Client: Which surface does the binder cover? The target is a SnoaL-like domain-containing protein from Pseudomonadota, possibly just one domain of it.

Target sequence: MDKEEIRKIFSLLLVDHNPEEFFKYCTDDVKFILHPKHVAAGIYDKKSIFNLFEHLAKSFPHWSETIEKIYHDKEERIFITVSRGKSSTIQDLWDVHFLYYNEKNKIYRIEERIDTLHLAEGNIGPRI

Starting binder, a 64-residue minibinder: SREVLEKLKRFFRDKMIEAFRKILNYLDDDGDDDEYAGVVKALAKLYDFYYDKYDKVSELLKKL

The predicted pose of the binder on its target:
């Protein structure tokens, strides 16, 4: 799996808001770890993250993220993405994701860390 | 005391913000340089460390 493949796959979630298509590239037991300062912080499985995405899509229907940089740690099988999110109330909310994949090129863990400076300035993000 | 905890809370908040902003500084690098993955991982771990301290102090303040 290379950076352009992971960009396309993760954009299914970040841009297309199509978690079902994204899940085809994940293990059945994939876990999402959202940063604790996030309003919806926690550890999520497919079902619980799908419910969260449905809620966020209703609350924030025009949110999008652009992946600006991708780092690949081949030894540990991690992609690290740095993305910029925007909405009607936020111009630039920076977000860092770690995507862990296995030997079968399936994503099994996703960790998020969000720019807390913007949160301190207005508590803004997907959950606003 | 409350004053000491508020100062610690602000210190840890500033340190976790600093770590995140250092990750963003690598956006200006024009290279396709995967050797920075290790540094970005280390900065993310540093962010987590200060966040945990910040969260712990915040919970102590709620008990005051």
């Amino acid at each position: 799996m290379d950076k352009e493949e992971i960009r396309k796959i993760f954009s299914l979630l970040l841009v297309d808001h199509n978690p079902e298509e994204f899940f085809k590239y994940c293990t059945d037991d994939v876990k999402f770890i959202l940063h604790p300062k996030h309003v919806a912080a926690g550890i999520y499985d497919k079902k619980s993250i799908f419910n969260l995405f449905e809620h966020l899509a209703k609350s924030f229907p025009h949110w999008s993220e652009t992946i600006e940089k991708i780092y690949h740690d081949k030894e540990e099988r991690i992609f690290i993405t740095v993305s910029r999110g925007k909405s009607s109330t936020i111009q630039d909310l920076w977000d860092v994701h770690f995507l862990y994949y296995n030997e079968k090129n399936k994503i099994y863990r996703i960790e998020e860390r969000i720019d807390t400076l913007h949160l301190a300035e207005g508590n803004i993000g997907p959950r606003i | 005391s409350r004053e000491v905890l508020e100062k610690l809370k602000r210190f840890f908040r500033d340190k976790m913000i600093e770590a995140f902003r250092k990750i963003l500084n690598y956006l200006d690098d024009d290279g396709d340089d995967d050797e920075y993955a290790g540094v970005v991982k280390a900065l993310a771990k540093l962010y987590d460390f200060y966040y945990d301290k910040y969260d712990k102090v915040s919970e102590l303040l709620k008990k005051l």

Consultant: Its two helices lie across the target's strands, covering hydrophobic Y71, I80, V82, W94, V96 and F98. Around these sit the target's charged K3, D73 and R113, its D115 to L117 loop, and H35 to K37. All structures and binding effects here come from computation, not measurement.

Client: The binder's R13 only grazes the target's A120. True or false: R13→F is predicted to cost some binding.

Consultant: False; predicted binding is retained. The ring rests against the target's L117 and A120, but with no clear benefit, so the starting design stays.

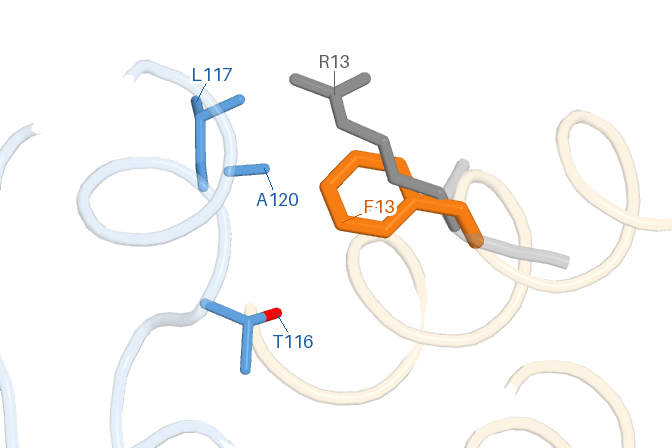
R13→F near the target's T116, L117 and A120, with the old side chain gray, the new one orange and target residues blue. Each close-up shows one of several predicted models, with close polar atoms joined by dashes; some don't hold up in repeat predictions, and the text doesn't count them.

Client: The binder's R21 brushes the target's D115 and L117, and its V40 sits against the target's Y71 and I80. If we make R21→E/V40→I, do we lose predicted affinity?

Consultant: No, it is kept. E21 has no lasting contact, and I40 meets the same partners as valine. The pair seems tolerated, but is not adopted.

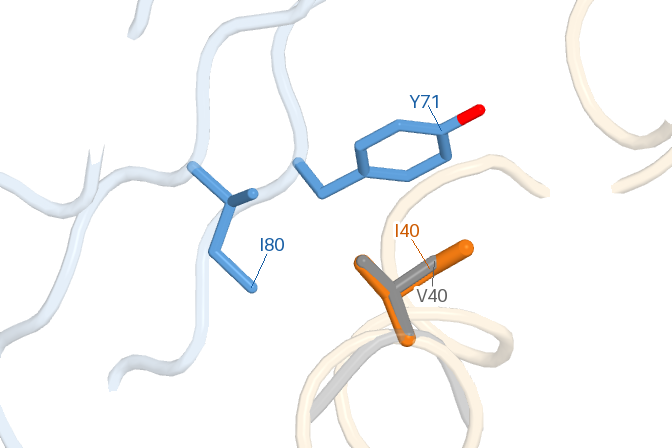
V40→I beside the target's Y71 and I80.

Client: The binder's D48 forms a salt bridge with the target's R113. Is my colleague right that D48→P should bind more poorly than the best design so far?

Consultant: Yes, far more poorly in the prediction. Proline touches the target's H35 and R113 but cannot form the bridge, and it probably strains the second helix too.

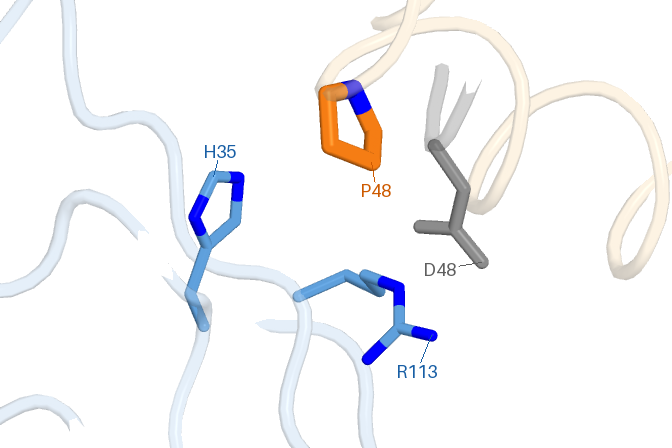
D48→P with the target's H35 and R113.

Client: The binder's F11 makes no consistent contact, while its F20 nestles among the target's W94, V96, I114 and D115. True or false: F11→E/F20→L lowers predicted binding.

Consultant: True, it falls. E11 stays clear of the target, and L20 gains the target's R113 but misses W94. That loss could matter, or glutamate could unsettle the binder's fold; this trial cannot separate them.

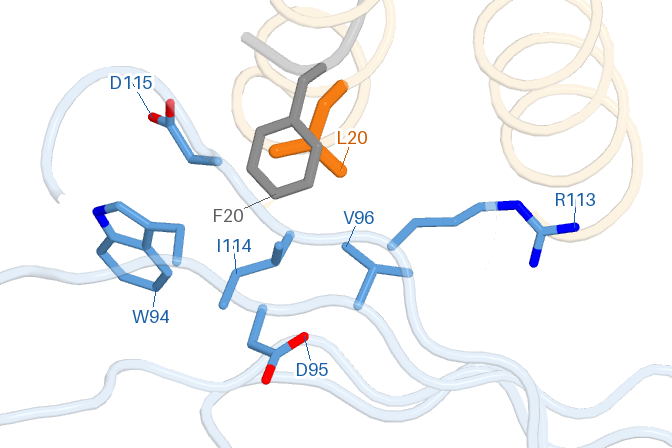
F20→L among the target's W94, V96, R113, I114 and D115.

Client: The binder's L24 leans on the target's W94, and its R13 skims the target's A120. Does R13→L/L24→V lose predicted affinity?

Consultant: No, it holds, though the pair is not adopted. L13 meets the target's A120 and V24 still reaches W94. Valine apparently offers that ring enough hydrophobic surface.

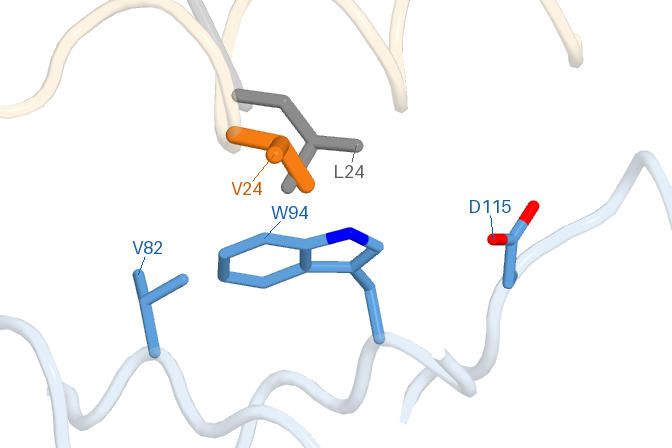
L24→V near the target's V82, W94 and D115.

Client: My colleague expects L24→Q, at that same contact with the target's W94, to weaken binding. What is your opinion?

Consultant: The prediction agrees, and the loss is large. Glutamine still touches W94, but a polar amide probably pays a price for giving up water beside a hydrophobic ring.

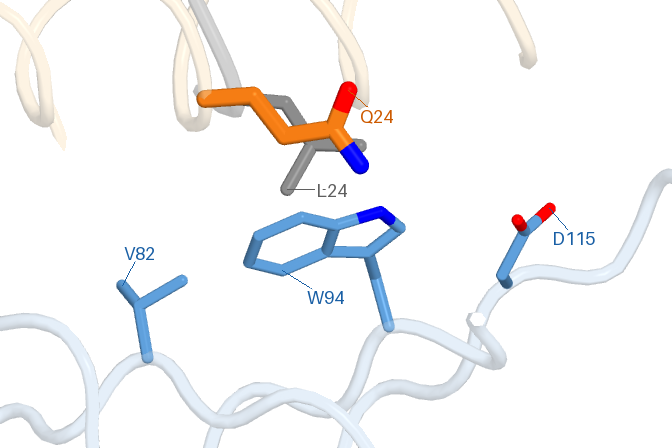
L24→Q near the target's V82, W94 and D115.

Client: Back to the binder's D48, which pairs with the target's R113. True or false: D48→E costs predicted binding.

Consultant: True, and a great deal. The salt bridge survives, yet the binder's A44 loses the target's R113, and its M16 loses the target's T116. Perhaps the longer side chain shifts the fit, so charge alone is insufficient.

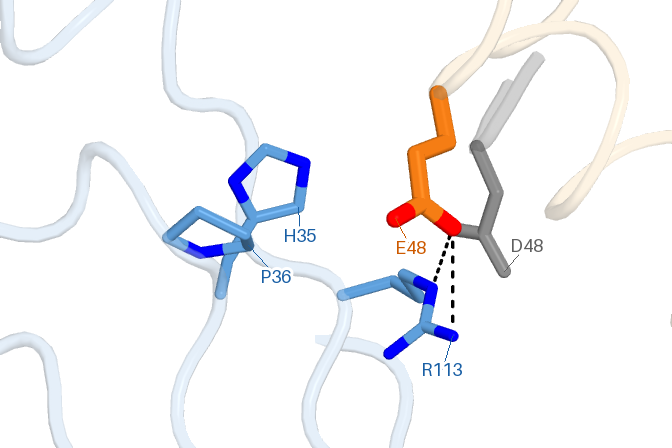
D48→E with the target's H35, P36 and R113.

Client: The binder's L24 touches the target's W94. Its D34 forms a salt bridge with the target's K3 and a hydrogen bond to the H72 backbone. With L24→T/D34→N, does predicted affinity drop?

Consultant: Yes, it drops. T24 keeps W94, but N34 gives up both bonds, and the binder's D33 takes over K3. Either the added polarity at 24 or the lost bonds could be responsible.

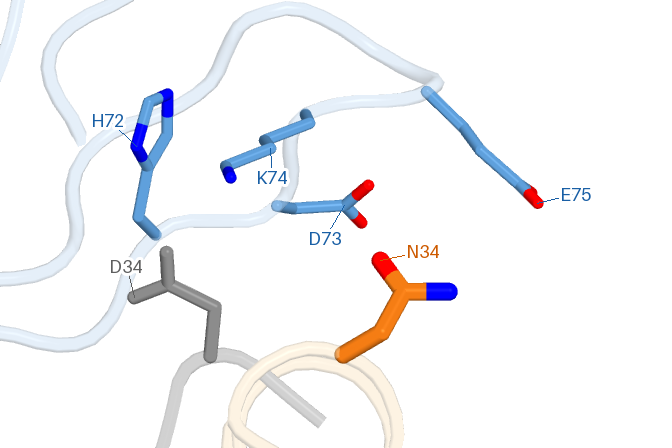
D34→N near the target's H72, D73, K74 and E75, with the old binder laid onto the new pose.

Client: The binder's K41 forms salt bridges with the target's D73 and E76 and lies along I80 and F98. Is my colleague right to expect poorer binding from K41→G?

Consultant: Yes, predicted binding is weaker. Glycine loses the bridges and hardly reaches I80 or F98. Lysine likely suits this spot by offering both a charged tip and a hydrocarbon stem, and glycine also favors helices poorly.

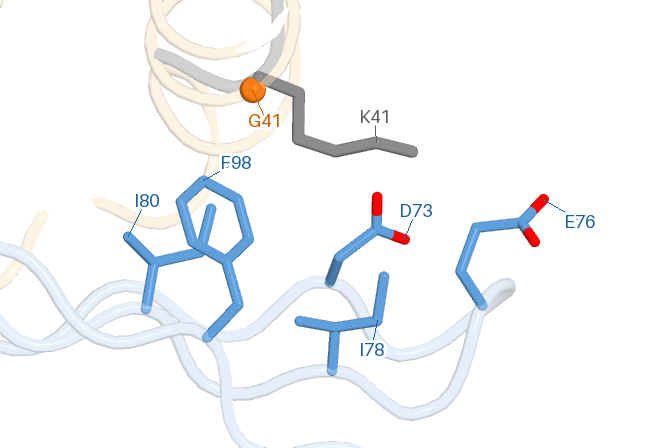
K41→G facing the target's D73, E76, I80 and F98.

Client: The binder's A37 touches the target's D73, and its Y51 covers the target's H35, P36 and K37. True or false: A37→I/Y51→A sacrifices predicted binding.

Consultant: False; it gains, and this becomes the best design so far. I37 spreads over the target's Y71, H72, D73 and I80, while A51 scarcely meets the target. Isoleucine plausibly fills spare room, though removing tyrosine could also help.

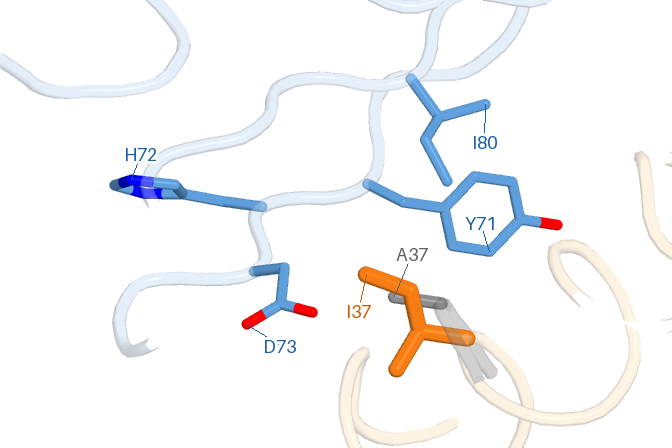
A37→I against the target's Y71, H72, D73 and I80.

Client: In this design the binder's R13 has no stable partner. If we make R13→F now, do we lose predicted affinity?

Consultant: No, it is about the same. The ring finds the target's L117, again without clear benefit, so arginine stays.

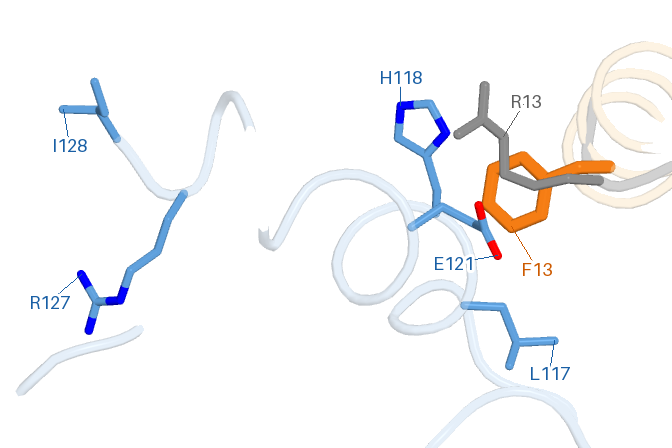
R13→F near the target's L117, H118 and E121.

Client: The binder's I17 rests against the target's L117. My colleague thinks I17→S will bind more poorly. Is that so?

Consultant: No, it is predicted to bind more strongly, and we carry it forward. S17 hydrogen-bonds to the target's D115 and makes a backbone hydrogen bond with T116, as the binder's R13 now does too. A small polar residue probably lets the helix settle against this loop.

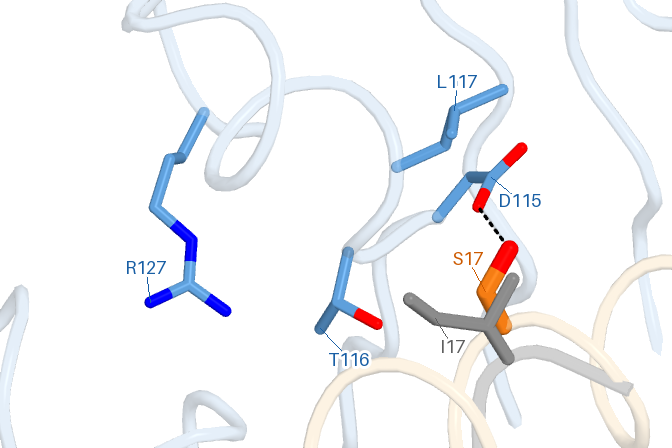
I17→S beside the target's D115, T116 and L117.

Client: The binder's F20 now contacts the target's W94 to V96 and R113 to D115, and its V40 the target's Y71 and I80. True or false: F20→L/V40→I reduces predicted binding.

Consultant: False; it improves, giving a new best design so far. L20 keeps all those partners except D95, and I40 keeps Y71 and I80. Both mutations appeared earlier in pairs that brought no gain, so context seems to matter, and neither can take sole credit.

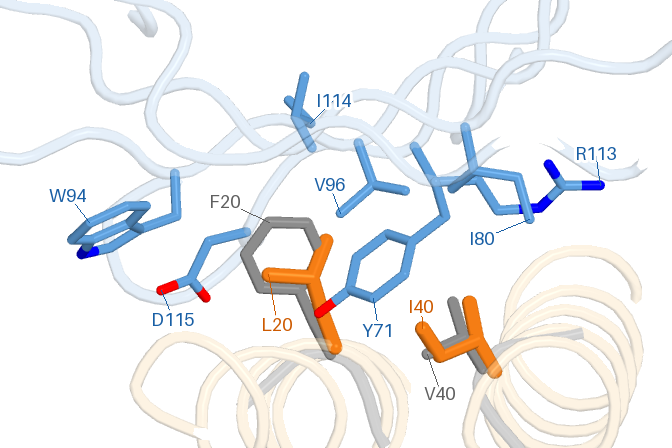
F20→L/V40→I with the target's Y71, I80, W94, V96 and R113 to D115.

Client: The binder's L27 lies against the target's K69, V82 and W94. Does L27→Q cost predicted affinity?

Consultant: Yes, affinity falls. Glutamine holds none of those contacts, and the binder's D29 loses its backbone hydrogen bond with the target's K69. This patch likely needs a hydrophobic partner.

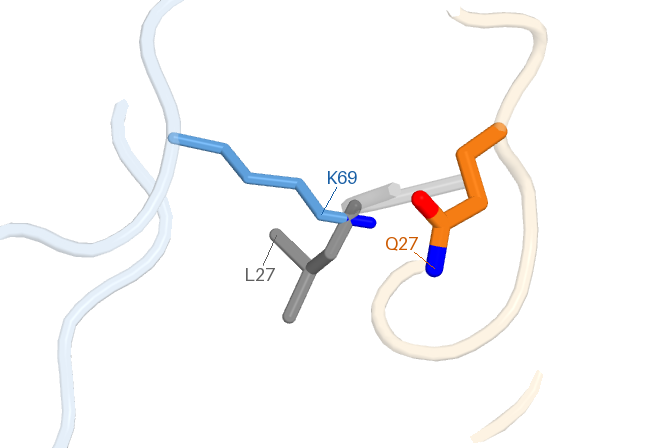
L27→Q near the target's K69, with the old binder laid onto the new pose.

Client: Besides L27 on that patch, the binder has A44 against the target's F98 and R113. Is my colleague right that L27→F/A44→H should bind more poorly?

Consultant: Yes, the predicted loss is large. F27 keeps leucine's partners and adds the target's E68, while H44 adds a hydrogen bond to the target's R113. Those contacts do not explain the drop; crowding by either ring is possible.

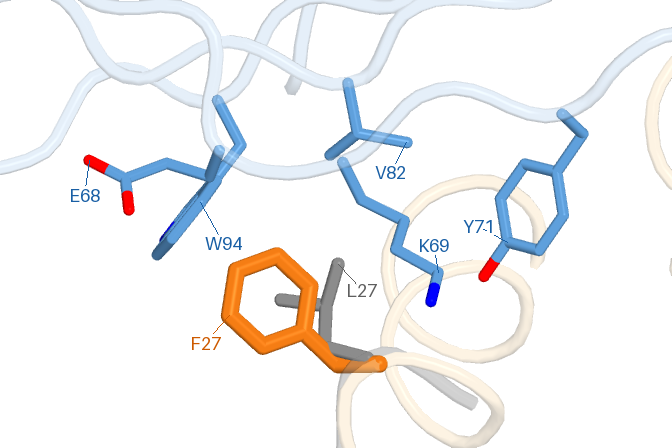
L27→F among the target's E68, K69, Y71, V82 and W94.

Client: The binder's L24 meets the target's W94. Its D33 now forms a salt bridge with the target's K3, touches Y71 and hydrogen-bonds to the H72 backbone. True or false: L24→A/D33→Q loses predicted binding.

Consultant: True. A24 still touches W94 and makes a backbone hydrogen bond with the target's K69, but the binder's L27 slips off the target's K69 and V82. Q33 loses both bonds, which pass to the binder's D34. Either mutation might be the cause.

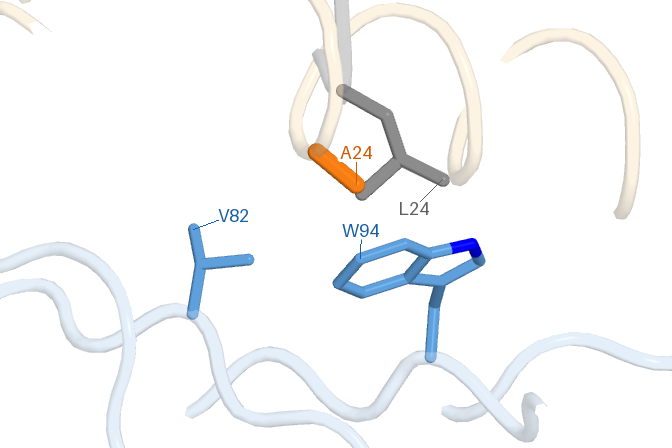
L24→A near the target's V82 and W94.

Client: The binder's R21 now has a salt bridge with the target's D115. If we make R21→Q, does predicted affinity suffer?

Consultant: No, it is kept. Glutamine hydrogen-bonds to D115 instead, suggesting the charge is dispensable. Without a gain, R21 stays.

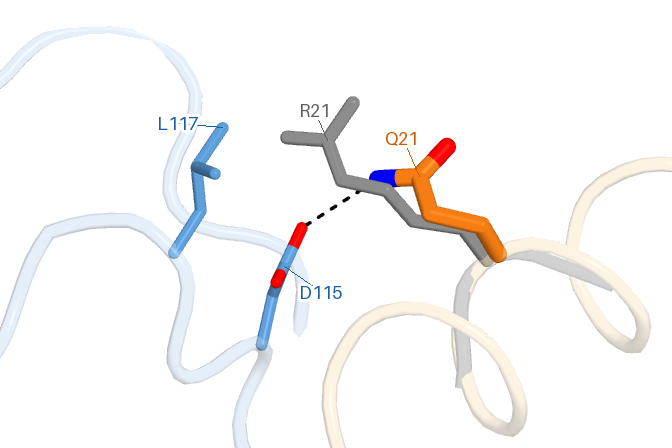
R21→Q beside the target's D115 and L117.

Client: The binder's D33 holds the target's K3, Y71 and H72, and its D55 hydrogen-bonds to the target's backbone at K37 and H38. Would you share my colleague's view that D33→N/D55→M binds more poorly?

Consultant: Yes, as predicted it does. N33 merely touches the target's K69 and Y71, and M55 the target's P36 and K37. The binder's D34 picks up K3 and H72, but lost polar bonds at either site may still account for it.

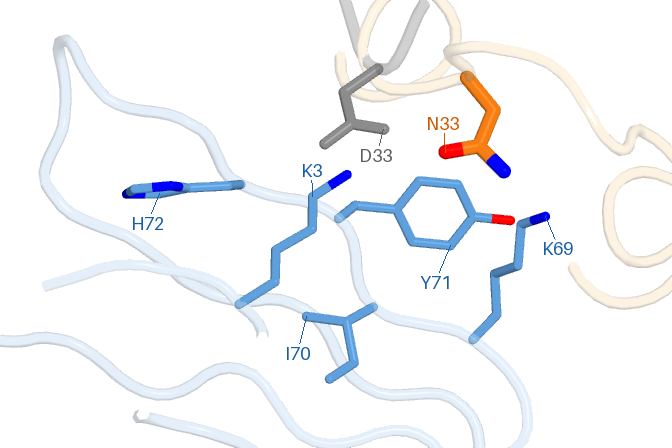
D33→N near the target's K3, K69, Y71 and H72.

Client: The binder's L20 sits among the target's W94, V96 and R113 to D115, and its L27 against the target's K69, V82 and W94. True or false: L20→F/L27→Q costs predicted binding.

Consultant: True, binding is lost. F20 adds the target's D95, but Q27 again lets go. Since L27→Q alone is also weaker, it may well be enough to explain this.

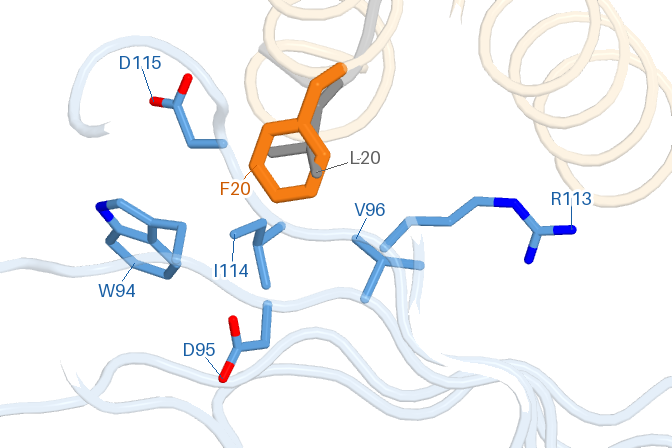
L20→F among the target's W94 to V96 and R113 to D115.

Client: Which design is best overall?

Consultant: The one carrying I17→S/F20→L/A37→I/V40→I/Y51→A. Its predicted binding is far better than the starting design's, and its modelled interface is confident.

Final sequence: SREVLEKLKRFFRDKMSEALRKILNYLDDDGDDDEYIGVIKALAKLYDFYADKYDKVSELLKKL

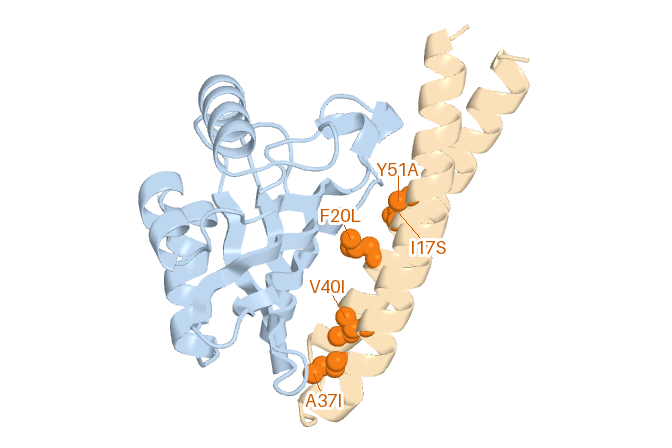
The final complex, with the target pale blue, the binder pale orange and side chains that differ from the start as orange spheres.

Client: So what does this target want from a binder?

Consultant: The predictions favor aliphatic side chains over its strands: leucines at binder positions 20, 24 and 27 around the target's W94, and isoleucines at 37 and 40 near the target's D73, Y71 and I80. The choices at 20, 37 and 40, like alanine at 51, are supported only in pairs.

Around that core, they favor small, polar S17 for the target's D115 and T116, K41 for the target's D73 and F98, and aspartate specifically at 48 for the target's R113. Keeping the binder's D33, A44 and D55 also looks prudent, though they change only alongside other mutations. Binder positions 13 and 21 appear tolerant.

They disfavor glutamine at 24 or 27, glycine at 41, proline or glutamate at 48, and rings at 27 and 44 together. Extra contacts alone do not ensure better predicted binding; size and polarity have to suit the site.